# Mutations in an antibody Fv directed at a bacterial acyl carrier protein

Target, a bacterial acyl carrier protein: MNSDQFLVKLQECLMDDSKNFGPSTNLEDIDGWDSIGRLAVAVMINTELGISITAPQLRGCSIVNDIIELVKDKLEV

Starting Fv, numbered sequentially along each chain: VH: EVQLVQSGAEVKKPGSSVKVSCKASGYNSYIPSSHWVRQAPGQSLEWIGYIGPSFGRADYNQKFKNRATLTVDNPTNTAYMELSSLRSEDTAFYYCVNRLGPDDYWGQGTLVTVSS VL: DIQLTQSPSTLSASVGDRVTITCRASESLSKRGRNNFTWFQQKPGKAPKLLMYAVSILQSGVPSRFSGSGSGTEFTLTISSLQPDDFATYYCQQVRRMKTSFGQGTKVEVK

Structure prediction before any mutation:
Amino acid sequence: MNSDQFLVKLQECLMDDSKNFGPSTNLEDIDGWDSIGRLAVAVMINTELGISITAPQLRGCSIVNDIIELVKDKLEV
Amino acid sequence: EVQLVQSGAEVKKPGSSVKVSCKASGYNSYIPSSHWVRQAPGQSLEWIGYIGPSFGRADYNQKFKNRATLTVDNPTNTAYMELSSLRSEDTAFYYCVNRLGPDDYWGQGTLVTVSS
Amino acid sequence: DIQLTQSPSTLSASVGDRVTITCRASESLSKRGRNNFTWFQQKPGKAPKLLMYAVSILQSGVPSRFSGSGSGTEFTLTISSLQPDDFATYYCQQVRRMKTSFGQGTKVEVK
Repeated sequence: MNSDQFLVKLQECLMDDSKNFGPSTNLEDIDGWDSIGRLAVAVMINTELGISITAPQLRGCSIVNDIIELVKDKLEV
Repeated sequence: EVQLVQSGAEVKKPGSSVKVSCKASGYNSYIPSSHWVRQAPGQSLEWIGYIGPSFGRADYNQKFKNRATLTVDNPTNTAYMELSSLRSEDTAFYYCVNRLGPDDYWGQGTLVTVSS
Repeated sequence: DIQLTQSPSTLSASVGDRVTITCRASESLSKRGRNNFTWFQQKPGKAPKLLMYAVSILQSGVPSRFSGSGSGTEFTLTISSLQPDDFATYYCQQVRRMKTSFGQGTKVEVK
């Protein structure tokens, strides 16, 4: 999957319908950026990319792009 | 271009169930969350619920929580809305809605008529 | 959950009139809430059509006579000079954590 496809999945995990969701989006501005949403993101990343991302790693992210950087090596160009 | 094609109109008796399908085409790889909205003739829009295709996460308007079931069949890109224990006030156009970036894609609507 | 109340419910107007429709939210919207605030246009027998999103951003193909504004609990849709194509019902919508709220609609009809 490429980064655009990953963003669609990520937005779904966060239960976000905003029309301006993108890499610069601040995670604190997303209502679904909570323990349940982070768990959904971790499960999605493991299922789709085969990577295990921890809750501390996700809590350390500030913008959407920080999550992309955690998995960049597994994304297609 | 994204297209949402819904199943045809249905006439149902009170107490029965209806299942409306919504087949999506034109997406690259992944279908975003599917919302279901209804509108009784001459009335306002009413949100029923949504379902996300990746995890089957669904949430419902409290009004429909006990009667509505939303599902997705990912291999066919088809979403389903089932409404049980039908009443005459459930007569409405039922729409599936997919959001993708700045765009909203609506199905053509399915008229469900509940009559005794 | 956020409830949306529109006013007026029905509006009679003539071509060329300035039309203003108000949508009031049951609580003040955050920045994320405003980003998920939209206006729809619906004509009889058709599905609603997205008009405007994020309070004030026009959907592609929507004429510039349409404008939106608002913050806190009060949001407005304005048509600067009503055209024959603009006689329709207008709905506001807000989405929070995928939960969707619609206003009850405002029907704009010929005088």

All structures and binding effects described here were computed, and none was measured.

## CDR-L3 and the target loop around M15

Trial 1 changed light M to N at position 98 of the starting design, the initial reference. This CDR-L3 methionine lay against target M15, D16 and D17. The mutation was predicted to be harmful, and the variant could not be placed reliably on the target. A shorter, polar side chain probably could not cover the same surface.

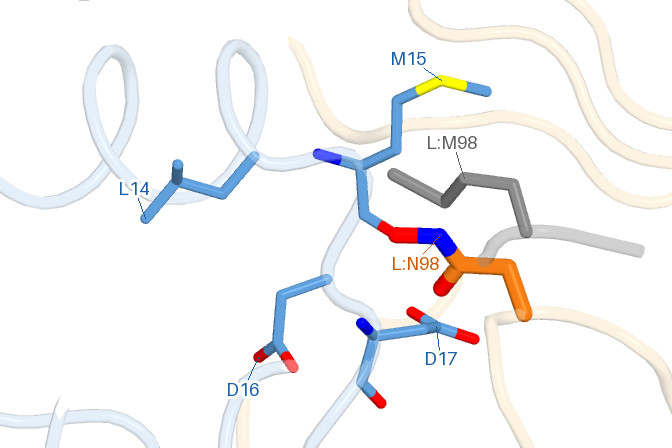
Light M to N at position 98 is shown with target L14, M15, D16 and D17, with the old side chain gray, the new one orange and the target residues blue. The close-ups each come from a single predicted structure, whose polar contacts are dashed; only those that persist from model to model count as bonds in the text.

## The heavy chain and the target helix around E12

Trial 2 replaced heavy P with N at position 53, where the CDR-H2 proline rested on target E12. The change was predicted to be harmless, with no clear gain, and the reference was retained. Heavy N53 made a backbone hydrogen bond to target E12, and heavy Y30 also bonded to that glutamate. Heavy D103 lost its backbone bond to target K19, which may have offset the additions.

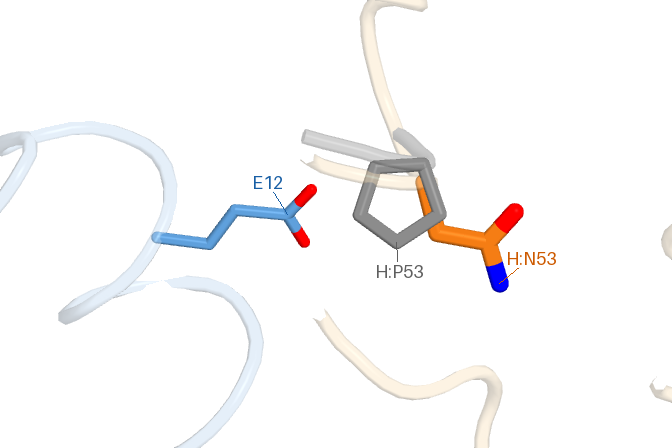
Heavy P to N at position 53 is shown beside target E12.

In trial 3, heavy S became N at position 29, a CDR-H1 site in contact with target Q5. The variant was level with the reference by the score and was not adopted. The asparagine only grazed target Q5, and the bond from heavy D103 to target K19 again disappeared, suggesting that neither contact mattered much.

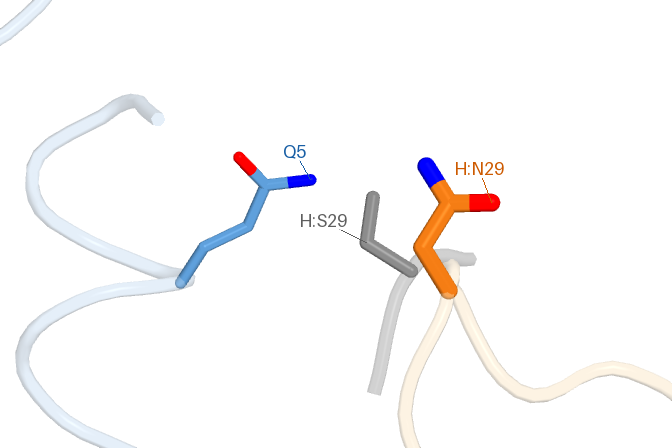
Heavy S to N at position 29 is shown beside target Q5.

Trial 4 combined heavy F to L at position 55 with heavy D to S at position 103. The phenylalanine sat against target C13, V43 and M44, while the CDR-H3 aspartate made the backbone bond to target K19. Together, the mutations were predicted to be neutral, and the reference stood. Heavy L55 packed on target A40 instead, and heavy S103 hardly reached target K19. This hydrophobic patch apparently accepted an aliphatic side chain, although the two effects were not separated.

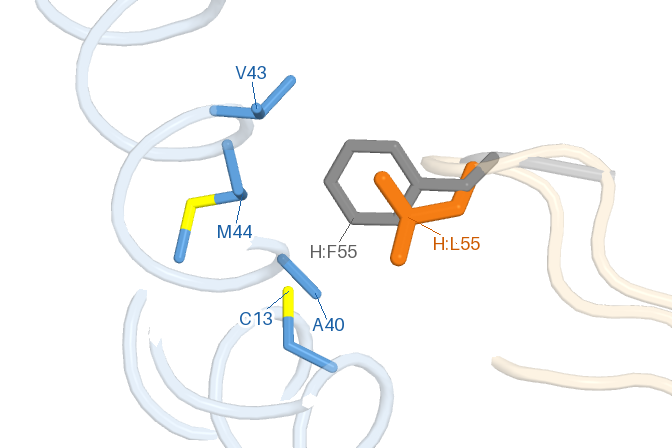
Heavy F to L at position 55 is shown with target C13, A40, V43 and M44.

Trial 5 paired heavy S to Y at position 33 with heavy S to T at position 54. The first serine only brushed target E12, whereas the second hydrogen-bonded to target K9 and E12. The pair was inferior by the score and yielded no dependable pose. Either the large ring or the added methyl group may have crowded the area around the glutamate.

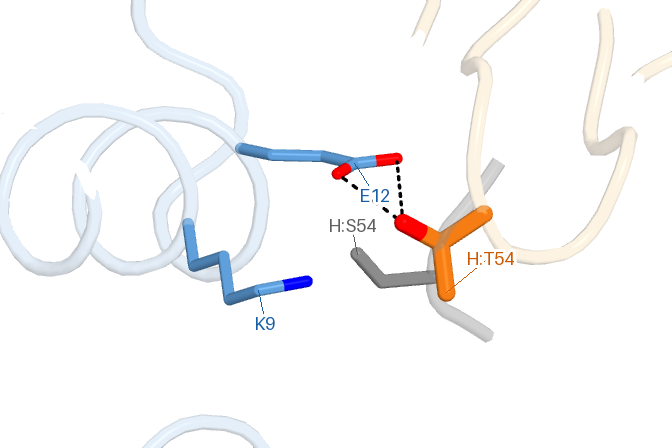
Heavy S to T at position 54 is shown with target K9 and E12.

Trial 6 changed heavy R to N at position 57. This CDR-H2 arginine bonded to the backbone of target C13 and lay across target M15. The mutation was predicted to be harmless but offered no advantage and was dropped. Heavy N57 kept no consistent contact, and heavy F55 lost touch with target V43. The contacts did not explain why these losses were tolerated.

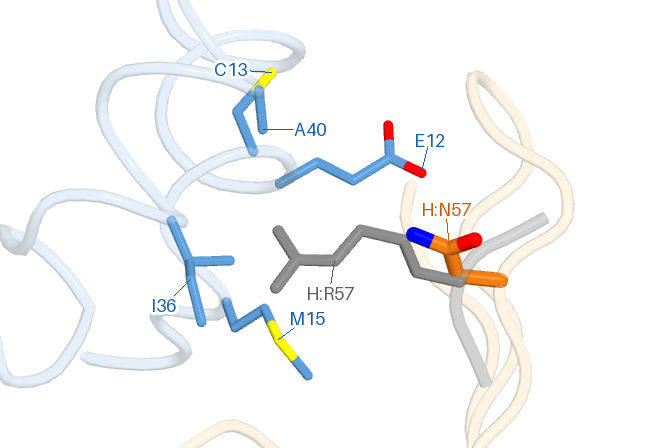
Heavy R to N at position 57 is shown with target E12, C13, M15, I36 and A40.

## The charged surface from target D16 to D34

Trial 7 introduced light R to F at position 32 and light R to D at position 97. In CDR-L1, R32 formed a salt bridge with target D16, bonded to the backbone of target D29 and packed on target D29 and I30. In CDR-L3, R97 contacted target D31, bonded to its backbone and paired with target D34. The combination was predicted to be severely harmful, and no trustworthy pose emerged. Removing two positive charges and adding a negative one probably suited this acidic surface poorly, though neither mutation was tested alone.

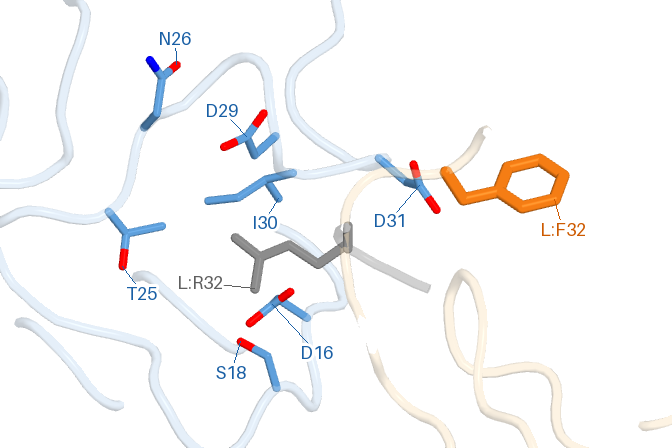
Light R to F at position 32 is overlaid on the reference pose, with target residues including D16, D29, I30 and D31.

## The hydrophobic patch around target C13

Trial 8 made a single mutation, heavy F to W at position 55, the site contacting target C13, V43 and M44. By the score, the variant was neither superior nor inferior, so the reference remained. The tryptophan kept only target C13 as a partner, while heavy L100 gained contact with target E12. Taken with the leucine variant, this suggested tolerance for hydrophobic side chains of different sizes.

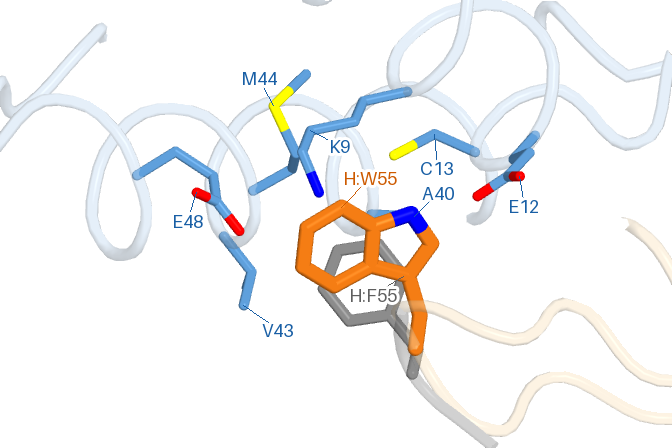
Heavy F to W at position 55 is shown with target residues including C13, A40, V43 and M44.

## CDR-H3, CDR-L1 and their surroundings

Trial 9 joined heavy R to K at position 99 with light N to H at position 36. The CDR-H3 arginine packed on target D17, formed a salt bridge with it and bonded to its backbone, but also lay near the like charge of target K19. The CDR-L1 asparagine touched target S18 and bonded to its backbone. The two mutations were predicted to be harmful together, and the binding pose was uncertain. Either could have disturbed the hydrogen bonding to this loop.

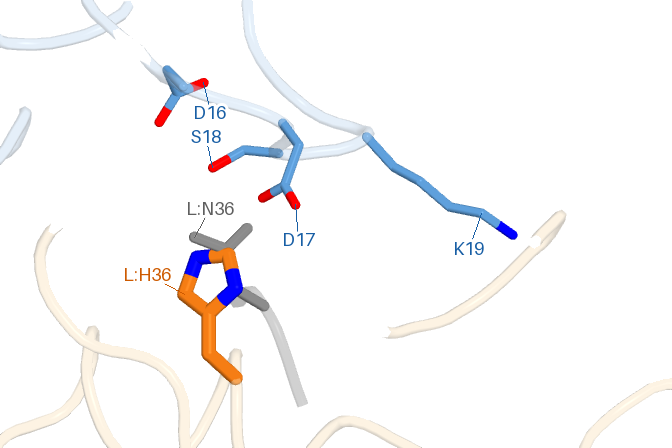
Light N to H at position 36 is shown with target D16, D17, S18 and K19.

Trial 10 again used heavy R to K at position 99, now with light R to K at position 32. The former arginine engaged target D17, and the latter target D16, D29 and I30. This variant was superior by the score and became the reference. Heavy K99 packed on target D17 and made a backbone hydrogen bond to target K19. Light K32 gave up the salt bridge to target D16, bonded to the backbone of target E28 and lay along target D29, I30 and D31. Lysine may have fitted better while preserving positive charge, but neither mutation could be credited individually. The result also made the histidine the likelier problem in trial 9.

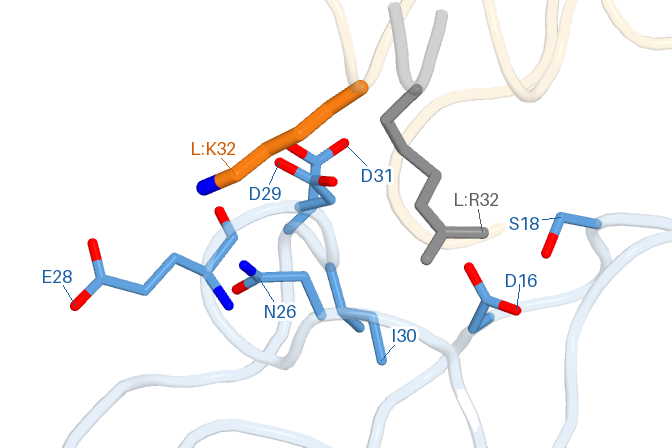
Light R to K at position 32 is shown with target residues including D16, E28, D29, I30 and D31.

Trial 11 comprised light K to H at position 31 and light Y to G at position 53. The CDR-L1 lysine formed a salt bridge with target D29, and the framework tyrosine rested against target K19. The variant was far inferior by the score, with no credible placement on the target. Loss of the charge pair, the aromatic packing or both was the likely cause.

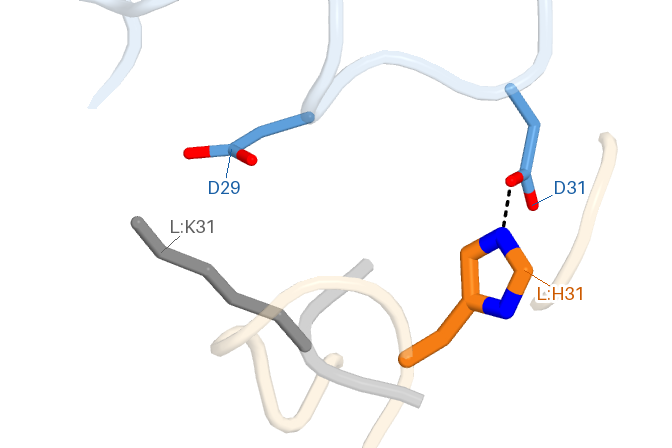
Light K to H at position 31 is shown with target D29 and D31.

In trial 12, heavy G was changed to L at position 101, a CDR-H3 site that scarcely touched target K19. This was predicted to be harmful. The leucine packed on target K19, and light R34 gained a salt bridge to target D16. However, heavy K99 no longer packed on target D17, and light K31 lost both its packing and its salt bridge with target D29. The added bulk seemed to displace more useful contacts than it created.

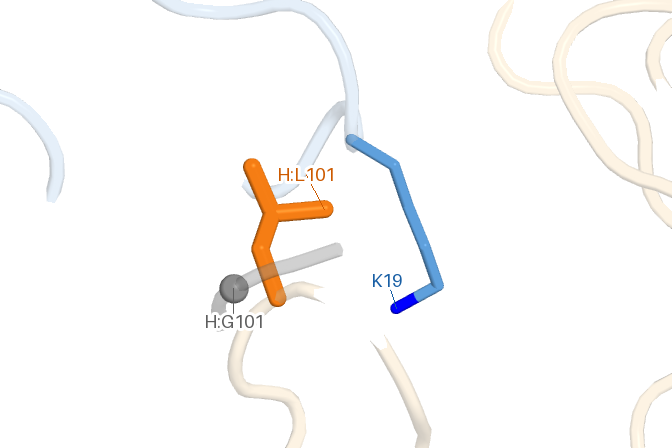
Heavy G to L at position 101 is shown beside target K19.

Trial 13 substituted heavy L with V at position 100, where the leucine contacted target V8. The valine variant proved inferior by the score and was probably too short to reach, since it held no stable target contact. Heavy K99 also came close to the like charge of target K19, and heavy D103 lost its backbone bond to that residue.

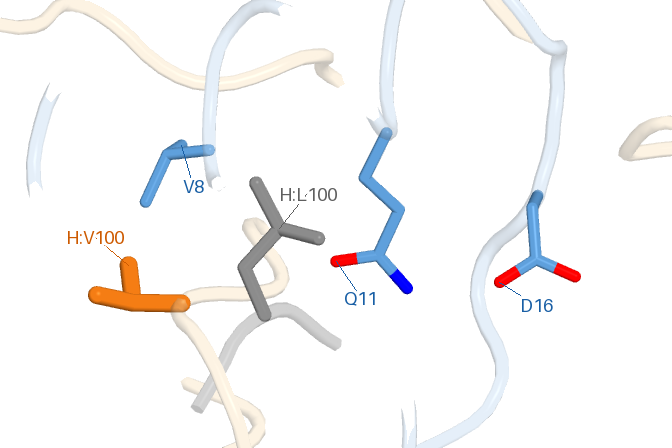
Heavy L to V at position 100 is shown with target V8, Q11 and D16.

Trial 14 changed heavy D to G at position 104. This CDR-H3 aspartate formed a salt bridge with target K19. The mutation was predicted to be very harmful and left the pose unresolved. Glycine removed the lysine's charge partner and may also have loosened the binder's loop.

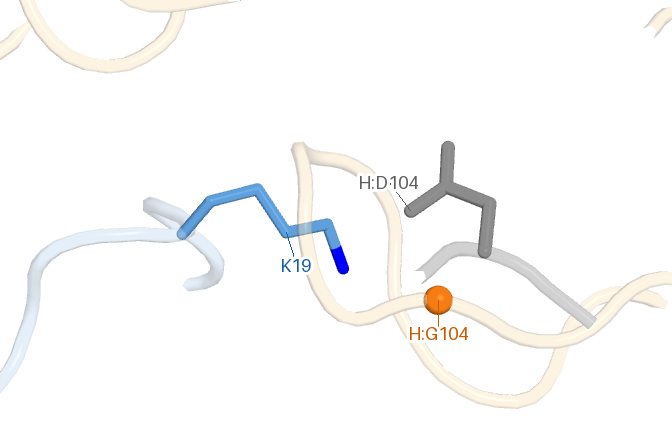
Heavy D to G at position 104 is overlaid on the reference pose beside target K19.

## The surroundings of target E12 and D31

Trial 15 replaced heavy G with S at position 52, a CDR-H2 site in marginal contact with target E12. Predicted to be strongly helpful, the mutation was carried into a new reference. The serine hydrogen-bonded to target E12, heavy F55 gained packing on target K9, and heavy R57 bonded to the backbone of target E12 and C13. The backbone bond from heavy D103 to target K19 was lost. A small hydroxyl-bearing side chain appeared to satisfy the carboxylate and seat CDR-H2 against the helix.

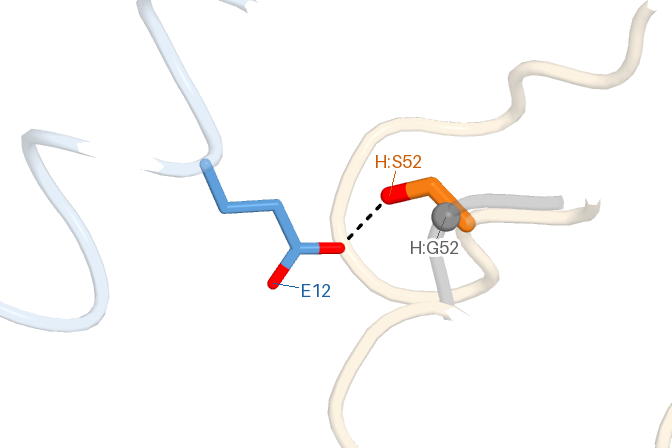
Heavy G to S at position 52 is shown beside target E12.

Trial 16 changed light G to L at position 33, a CDR-L1 site without a persistent target contact. The variant was superior by the score and took over as the reference. The leucine only skimmed target D31, so direct contacts did not explain the gain. Replacing glycine may have restrained the loop.

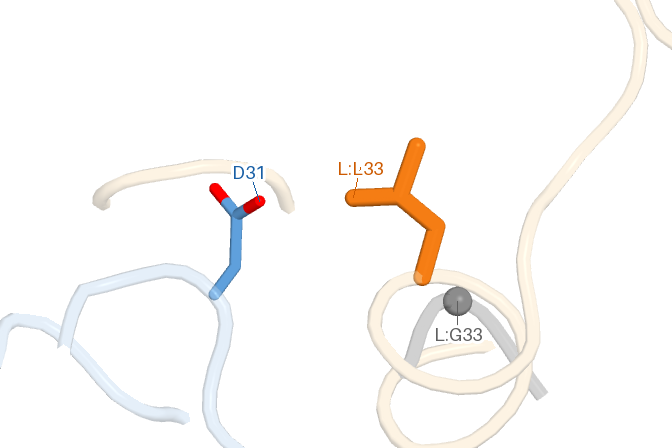
Light G to L at position 33 is shown beside target D31.

In trial 17, heavy S became A at position 52, where the serine hydrogen-bonded to target E12. By the score, the variant was markedly inferior. Alanine merely packed on the glutamate. Heavy S54 gained bonds to target K9 and E12, but heavy Y30 lost its bond to target E12, heavy F55 its packing on target K9, and heavy R57 its bond to the target C13 backbone. Since both glycine and alanine fell well short of serine, the hydroxyl was probably the important feature.

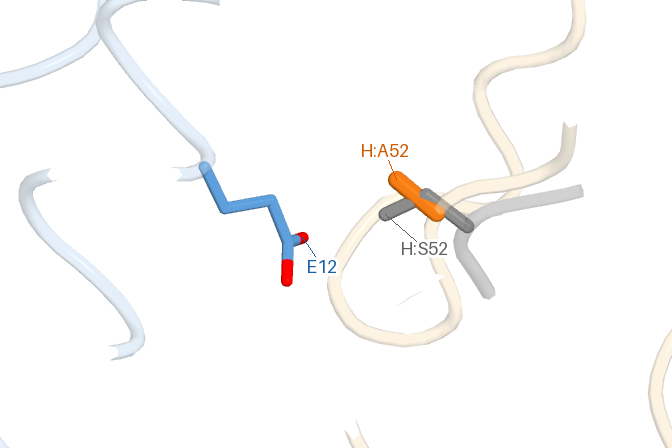
Heavy S to A at position 52 is shown beside target E12.

Trial 18 made the mutation light R to G at position 96, where the CDR-L3 arginine formed a salt bridge with target D31. It was predicted to be highly harmful. The glycine made no lasting contact. Heavy K99 also lost its salt bridge to target D17, heavy F55 its packing on target K9, and heavy R57 its bond to the target E12 backbone. New contacts from heavy H35, L100 and D103 to target D17, E12 and K19, respectively, did not compensate. The arginine may have helped hold the whole interface in place.

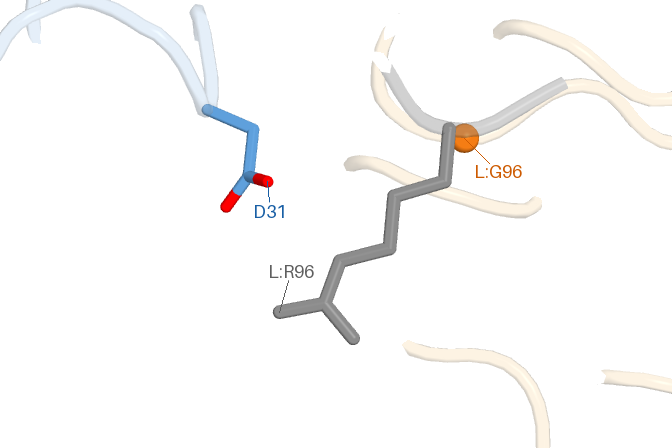
Light R to G at position 96 is shown beside target D31.

## The resulting interface

The best design was the reference from trial 16. It carried heavy G to S at position 52, heavy R to K at position 99, light R to K at position 32 and light G to L at position 33. It was far superior to the start by the score, and its interface was predicted with confidence.

Final Fv: VH: EVQLVQSGAEVKKPGSSVKVSCKASGYNSYIPSSHWVRQAPGQSLEWIGYISPSFGRADYNQKFKNRATLTVDNPTNTAYMELSSLRSEDTAFYYCVNKLGPDDYWGQGTLVTVSS VL: DIQLTQSPSTLSASVGDRVTITCRASESLSKKLRNNFTWFQQKPGKAPKLLMYAVSILQSGVPSRFSGSGSGTEFTLTISSLQPDDFATYYCQQVRRMKTSFGQGTKVEVK

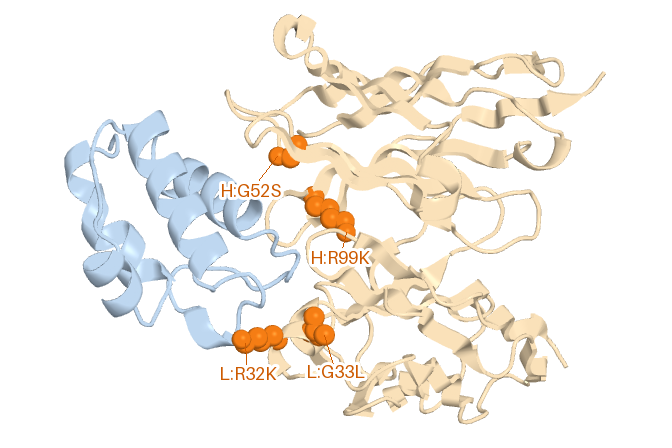
The final complex is shown with the target pale blue, the binder pale orange and the side chains that differ from the start as orange spheres.

The predictions favored positive side chains facing the target's acidic surface: arginine at light 96 and 97 for target D31 and D34, lysine at light 31 and 32 around target D29, and lysine at heavy 99 for target D17. Target K19 called for the opposite charge, aspartate at heavy 104, and also lay against light Y53. Evidence for light 31, 32, 53 and 97 and heavy 99 came only from paired mutations.

On the helix, the clearest preference was a small hydrogen-bond donor, serine at heavy 52, facing target E12. The models also favored long nonpolar side chains at heavy 100 for target V8 and at light 98 for target M15 to D17, as well as leucine over glycine at light 33. Heavy 55 accepted several hydrophobic residues, and heavy 29, 53 and 57 tolerated asparagine in the starting design.

The predictions argued against removing salt bridges to target D31 or K19, losing the hydroxyl at heavy 52, shortening the side chains at heavy 100 or light 98, and adding bulk at heavy 101. Less certainly, they disfavored histidine at light 36 and enlarging heavy 33 and 54 together.